# Mutating a minibinder against a bacterial transcriptional regulator

The target is a bacterial transcriptional regulator, possibly a single domain of it.

Target sequence: MFTIDDLYFSNVPRKLACARSIYEKAGATLLDMPGMREKLSHITLLASRLQEQMAAMGMFSLCTACGEKNGGGCCSAFMANETDAVQLLLNLLLGIEIKPQRDDLLECCYLGSHGCIFRVKPIFCLNYNCHHILKNAEKKIIRDLELCASAVLQEQTIVENLLLEQVVAR

Starting minibinder: MTEEEKERMREKYIEEGRENVAELVDDEEMMRFLNAIFLVLFGKGFEPEEIFEILYEISDEAHDVVDEYEESLQ

Computed backbone of the complex, before any changes:
């Protein structure tokens, strides 16, 4: 069991080590919790719908161009540190192999050559609505994006609370 | 979260907010930063009133932006 400090207040390497340790020791048990597999399947569907909406809006091209211009854009080392161990554990349970992709101290270490490695983005990143999107997209399309993101957030929060209750030492 | 854990989380976001807010150069960047903090804390079980107190502590210079953000949620 790990403390709240280990899970939320430690550095990136420690948070990742905690998440990996929990996954190795308890991953199968967590997947077998009542309702957990259904919630993970549901969040995967919601994340896929969000991904489709983002693709339809051209967001990946805009985010790539923005990141290249400023050496990071909104994907910074700060954002990597905001990714708590419970969110890392969620992505491990979803089958994502989590390895740091870079070590430049300016950009998020989870930003790979094909974009963010996470299937379900951390809460902080998920709701970071970009000015370029808000300025260029139709209001209906922005609303649809917000609804997709809200659905992921709601399910992500539920799953986070369930995982935290099982893994935190108090 | 326990009340003690919420206090640790409050201290974390005030400290990180203060460290990062000095690098934000316009109100739109500030609003996006504050919105992200709000949603994280809300998911941890903070009440909106508690969250706005935290946002005000991040920067005296951001108070107009925090007021605008709070208004947009009404």

All structures and binding effects described here are computed predictions, not measurements.

## Round 1

The starting design, our first parent, receives Glu5Trp+Arg32Thr. In binder helix 1, Glu5 lies against target Ile4 and forms a salt bridge with target Arg170, while Arg32 in helix 2 only grazes target Asn129.

The variant is predicted to bind far worse than the parent, and we set it aside. It cannot be placed reliably on the target. Tryptophan cannot supply the charge that pairs with Arg170, a plausible cost, though Thr32 may contribute.

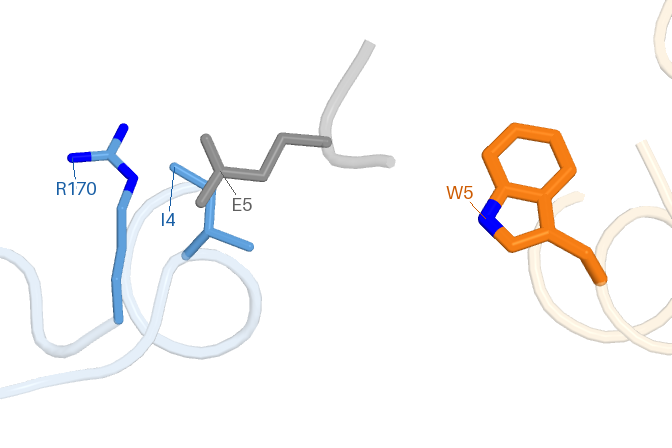
Glu5Trp overlaid on the parent's pose near target Ile4 and Arg170, with the old side chain gray, the new one orange and target residues blue. In every panel, a dashed line is a polar contact in that particular model; some don't hold up in repeat predictions, and the text doesn't count them.

## Round 2

Next comes Met9Phe+Leu39Gly. Binder Met9, in helix 1, rests against target Tyr8 and Phe9, and Leu39 in helix 2 meets target Asn127.

This brings a large gain in predicted affinity, and the variant becomes the parent. The binder's new Phe9 keeps the same aromatic partners, while Gly39 just brushes target Ile123 and Asn127. A rigid ring may fit those aromatics better than flexible methionine, or removing leucine may let helix 2 settle beside the polar Asn127. The pair cannot tell us which.

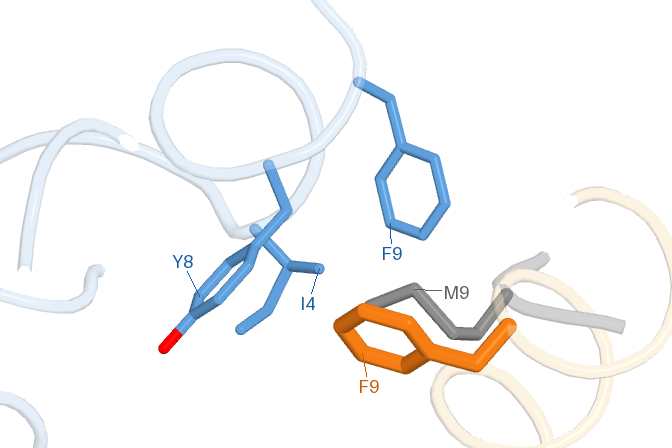
Met9Phe with target Ile4, Tyr8 and Phe9.

## Round 3

Arg32Glu+Phe33Tyr alters neighbors in helix 2. In this parent Arg32 lies along target Tyr128 and Leu134, and Phe33 contacts target Phe78 and Phe124.

With these mutations, the parent is expected to remain much the better binder. The variant has no dependable bound structure. Glutamate shortens the side chain and reverses its charge, while tyrosine brings a hydroxyl into a nonpolar contact, and either could be costly.

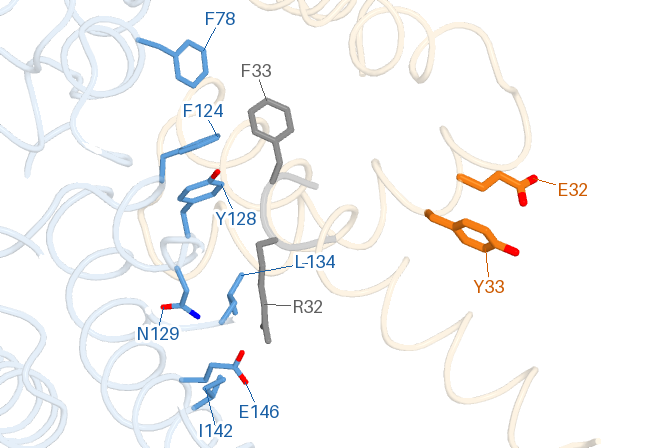
Arg32Glu+Phe33Tyr laid onto the parent's pose, with target Phe78, Phe124, Tyr128 and Leu134.

## Round 4

Arg32Lys+Ala36Met changes the arginine beside target Tyr128 and Leu134, together with a helix 2 alanine that sits against target Phe124 and Asn127.

Predicted affinity falls sharply, so the parent stays. The binding geometry becomes uncertain. Methionine may be too large for a spot where a methyl group already reaches the target, and lysine, though positive, lacks arginine's flat guanidinium group.

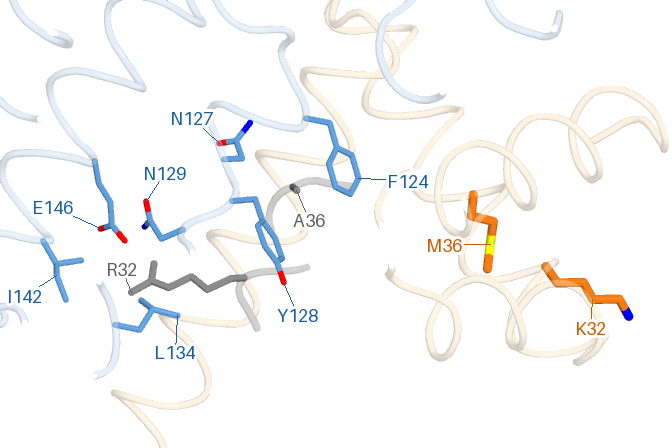
Arg32Lys+Ala36Met superimposed on the parent's pose, near target Phe124, Asn127, Tyr128 and Leu134.

## Round 5

Glu5Gln+Tyr13Thr falls within helix 1. Glu5 touches target Ile4 and pairs with target Arg170, and Tyr13 both leans on and hydrogen bonds to target Glu82.

Computed binding is much weaker, and the variant is dropped. No trustworthy complex emerges. Glutamine keeps glutamate's shape without its charge, and threonine is probably too short to reach Glu82, so polar anchors may be lost at both positions.

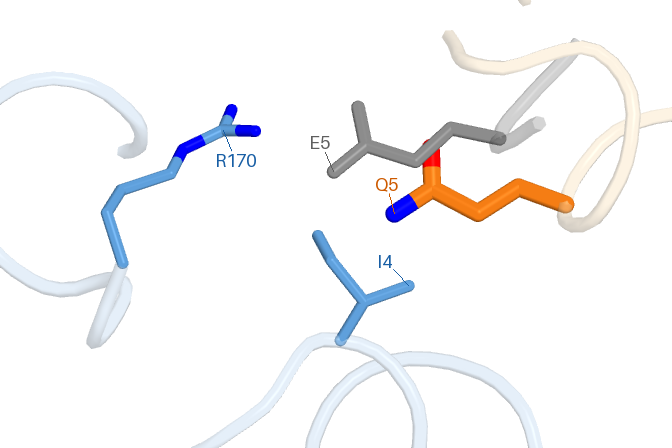
Glu5Gln beside target Ile4 and Arg170.

## Round 6

Tyr13Arg+Arg32Pro replaces the binder's hydrogen-bond donor to target Glu82 and the side chain lying along target Tyr128 and Leu134.

The pair makes for a far poorer predicted binder, with no convincing placement, and the parent is kept. Arginine could in principle pair with Glu82, but proline lacks a backbone NH and tends to disrupt helices, which could mask any benefit.

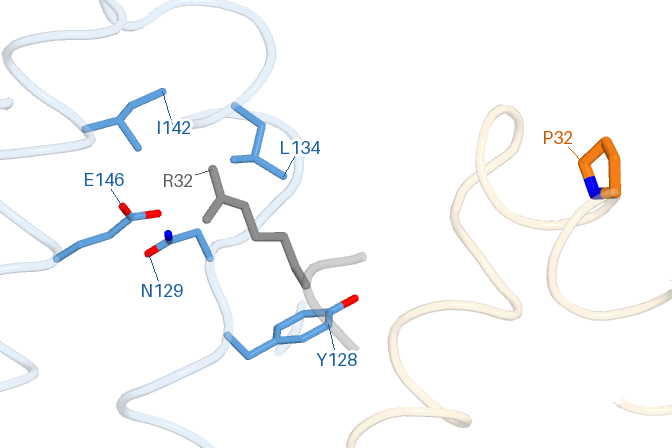
Arg32Pro overlaid on the parent's pose, with target Tyr128, Asn129 and Leu134.

## Round 7

Tyr13Lys+Glu28Val again changes the tyrosine bonded to target Glu82, now with a helix 2 glutamate that contacts target Leu134.

Relative to the parent, predicted binding is far worse, and neither mutation is kept. The model cannot settle how the variant sits. Lysine near a glutamate and valine near a leucine both look sensible, but Tyr13's ring and hydroxyl geometry may matter more than charge. Valine is also a poorer helix former than glutamate.

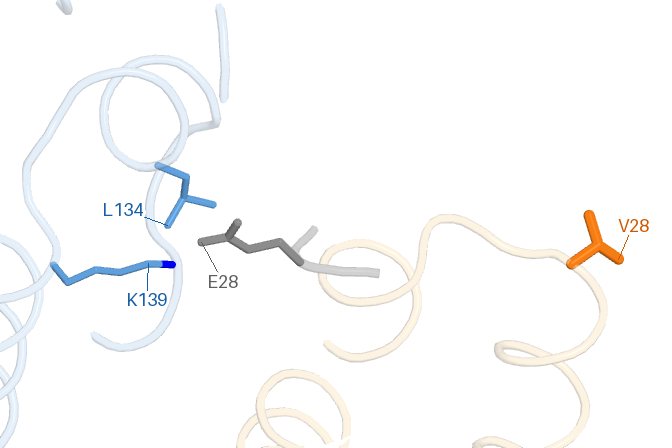
Glu28Val laid onto the parent's pose, near target Leu134 and Lys139.

## Round 8

Glu5Trp+Lys12His changes both partners of target charges: Glu5 bridges to target Arg170 beside Ile4, and Lys12, also in helix 1, bridges to target Glu82 while resting on target Phe9.

The variant shows a large loss of predicted affinity and is discarded. Its position on the target is unresolved. Histidine is shorter than lysine and mostly neutral, so both salt bridges probably go.

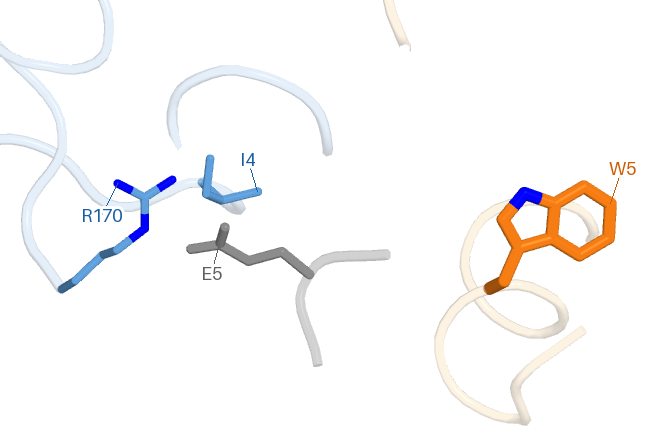
Glu5Trp superimposed on the parent's pose, beside target Ile4 and Arg170.

## Round 9

Asn20Tyr+Lys44Trp introduces an aromatic into each helix. Asn20 in helix 1 touches target Phe78, and Lys44 in helix 2 lies against target Tyr8 and forms a salt bridge with target Glu160.

Should these go in, the parent is expected to outperform the variant by a wide margin, so it stays. The predicted complex is unreliable. Tryptophan gives up the charge pairing with Glu160, and either ring could crowd its aromatic neighbor.

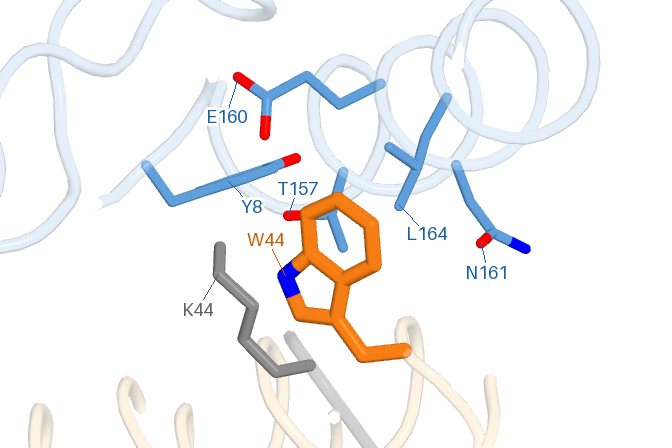
Lys44Trp with target Tyr8, Thr157, Glu160 and Leu164.

## Round 10

Lys12Glu+Arg32Lys alters the lysine between target Phe9 and Glu82, and the arginine against target Tyr128 and Leu134.

The affinity prediction is steeply down, and the parent stands. No credible binding mode is found. Glu12 would face Glu82 with a like charge, probably turning attraction into repulsion, although Lys32 may share the blame.

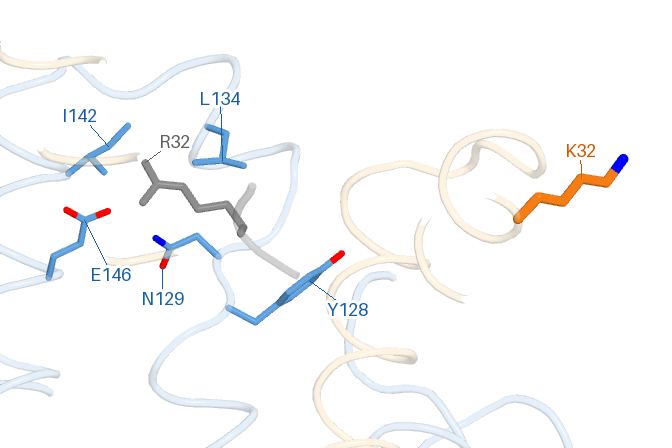
Arg32Lys overlaid on the parent's pose, near target Tyr128, Asn129 and Leu134.

## Round 11

Lys12Tyr+Val40Thr revisits the lysine that touches target Phe9 and bridges to target Glu82. Val40, in helix 2, sits against target Ile123 and Phe124.

Computed binding is tighter, and this variant takes over as parent. Tyr12 lies against target Phe9 and Glu82 and hydrogen bonds to the latter, while Thr40 makes only glancing contact with target Ile123, Phe124 and Asn127. Tyrosine plausibly serves both neighbors, offering a ring to one and a hydroxyl to the other, which histidine and glutamate would not do as well. Its effect is not separated from that of Thr40, but the salt bridge evidently is dispensable.

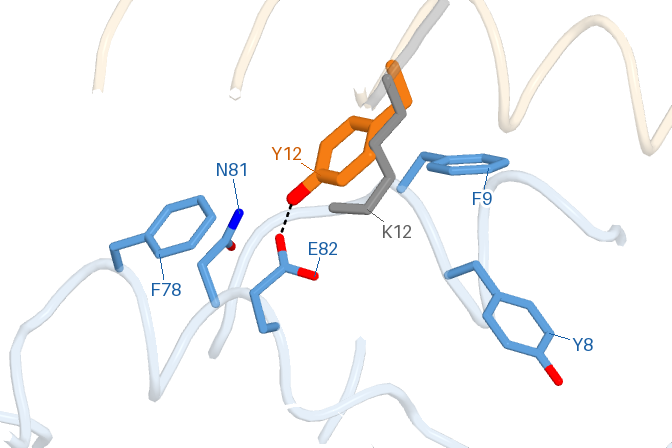
Lys12Tyr with target Tyr8, Phe9, Phe78 and Glu82.

## Round 12

Ala36Tyr+Gly39Gln enlarges small residues in helix 2. Ala36 now nestles among target Phe124, Asn127 and Tyr128, and Gly39 skims target Asn127.

Against this target, the result is a much worse predicted binder, which we drop. It has no well-defined docked arrangement. The helix seems to approach closely here, and added bulk could hold it away.

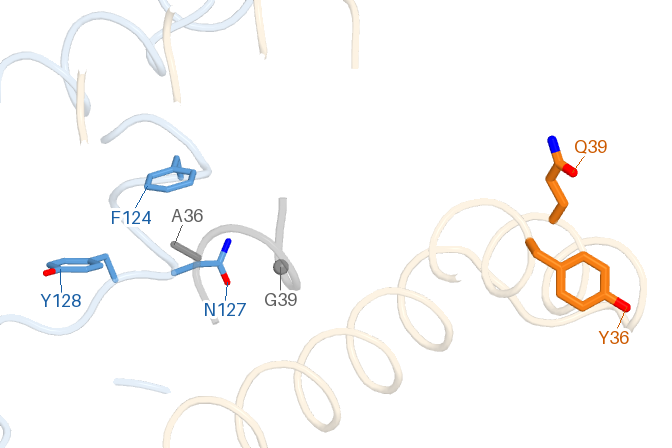
Ala36Tyr+Gly39Gln laid onto the parent's pose, with target Phe124, Asn127 and Tyr128.

## Round 13

Phe9Asn+Phe33Tyr changes the binder's Phe9, which contacts target Tyr8 and Phe9, and its Phe33, which contacts target Phe78 and Phe124.

The variant is predicted to fall far behind the parent and is not kept. Its placement is doubtful. Small, polar asparagine would give up much of the nonpolar contact at position 9, and the hydroxyl of Tyr33 may again lack a partner.

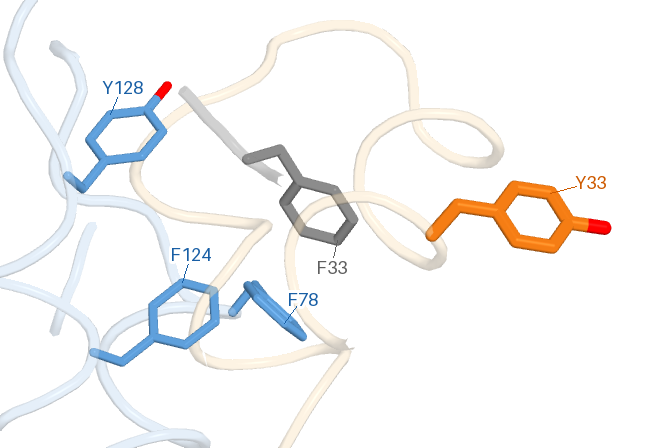
Phe33Tyr superimposed on the parent's pose, near target Phe78, Phe124 and Tyr128.

## Round 14

Thr2Gln+Thr40Val concerns light contacts. Thr2, in the loop before helix 1, grazes target Arg170, and Thr40 brushes target Ile123, Phe124 and Asn127.

Predicted affinity suffers a large loss, leaving the parent in place. No reliable complex results, and the contacts do not explain why. Earlier parents accommodated Val40, so Thr2 may matter, perhaps by capping helix 1, or valine may fit less well now that Tyr12 is present.

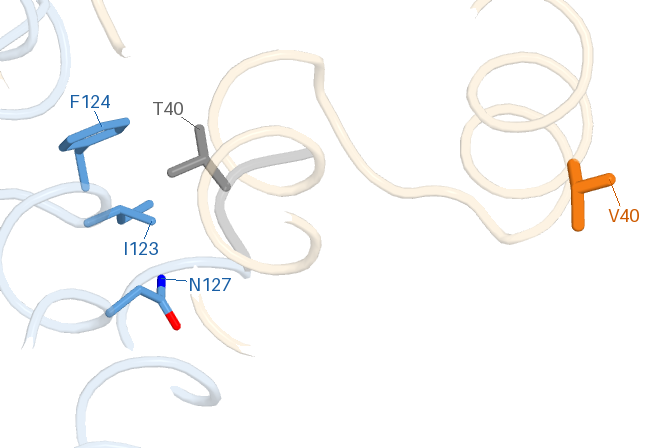
Thr40Val overlaid on the parent's pose, with target Ile123, Phe124 and Asn127.

## Round 15

Asn20Ala+Ala36Val trims the side chain touching target Phe78 and enlarges the one among target Phe124, Asn127 and Tyr128.

With this pair, the parent is expected to stay by far the stronger binder. Ala20 no longer makes consistent contact, whereas Val36 keeps alanine's neighbors. Elsewhere, binder Tyr13 loses its packing against target Glu82, and binder Arg32 its packing against target Tyr128. Branched valine may wedge the surfaces apart, though losing Asn20 could also loosen the fit.

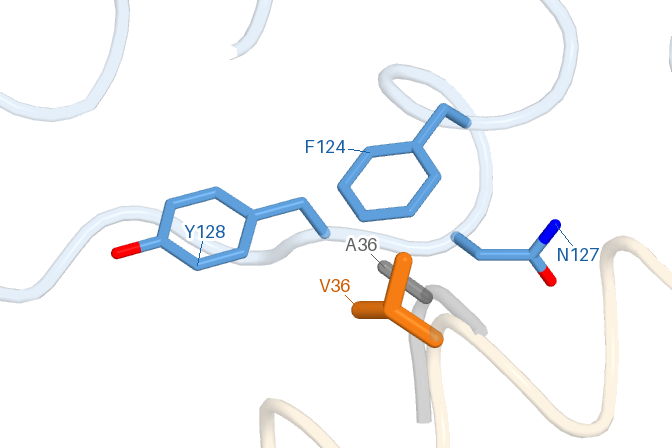
Ala36Val among target Phe124, Asn127 and Tyr128.

## Round 16

Glu16Val+Ser59Ala+Asp60Glu+Ala62Asn combines one interface mutation with several away from it. Glu16 in helix 1 rests on target Phe78, while the other residues lie in a loop with no persistent target contact.

Predicted affinity goes up, and the variant becomes the parent. Val16 keeps the Phe78 contact, and the loop residues still do not engage the target. A nonpolar side chain likely suits that ring better, and it removes a negative charge that lay near target Glu82 in the starting design. Indirect help from the loop cannot be excluded.

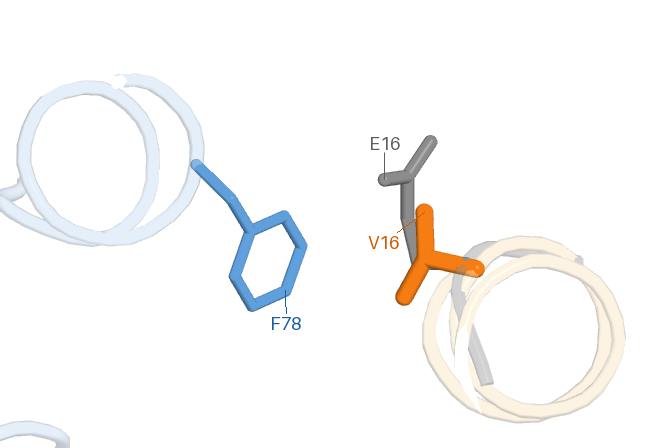
Glu16Val against target Phe78.

## Round 17

Glu5Gln+Phe33Ile changes the glutamate that touches target Ile4 and pairs with target Arg170, along with the ring contacting target Phe78 and Phe124.

The calculation gives much weaker binding, so the parent is retained. The variant's bound position is uncertain. The salt bridge would again be lost, and isoleucine, though hydrophobic, may not reach both target rings.

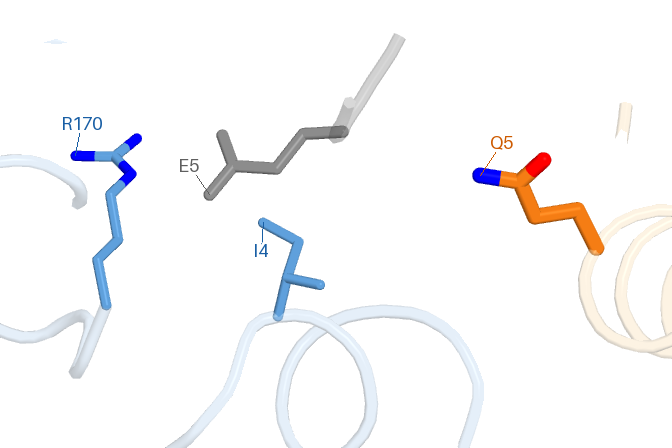
Glu5Gln laid onto the parent's pose, beside target Ile4 and Arg170.

## The resulting design

The best design is the round 16 variant: MTEEEKERFREYYIEVGRENVAELVDDEEMMRFLNAIFGTLFGKGFEPEEIFEILYEIAEENHDVVDEYEESLQ

It carries Met9Phe+Lys12Tyr+Glu16Val+Leu39Gly+Val40Thr+Ser59Ala+Asp60Glu+Ala62Asn. It is predicted to bind far better than the starting design, and its interface is modelled with confidence.

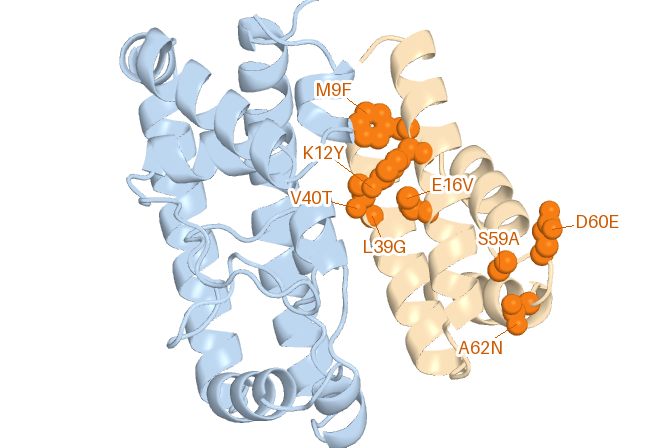
The final complex, with the target pale blue, the binder pale orange and side chains that differ from the start as orange spheres.

## What this target wants from a binder

The predictions favor aromatic and nonpolar side chains over the target's exposed rings. Binder Phe9 meets target Tyr8 and Phe9, Val16 and Phe33 meet target Phe78, and Phe33 and Ile37 meet target Phe124. Tyrosines at binder positions 12 and 13 add packing while hydrogen bonding to target Glu82.

Around this core, they favor keeping the salt bridges from binder Glu5, Arg8 and Lys44 to target Arg170, Asp5 and Glu160, respectively. Binder Arg32 also looks worth keeping: it lies along target Tyr128, His131 and Leu134 and hydrogen bonds to the backbone of target Asn129. Small residues, alanine at binder position 36 and glycine at 39, appear to suit the close approach to target Asn127.

The predictions argue against bulk at position 36, acidic residues facing target Glu82, proline in helix 2, and replacing binder Glu5, Tyr13, Arg32 or Phe33. Since every round changed more than one residue, these preferences are inferences from combinations.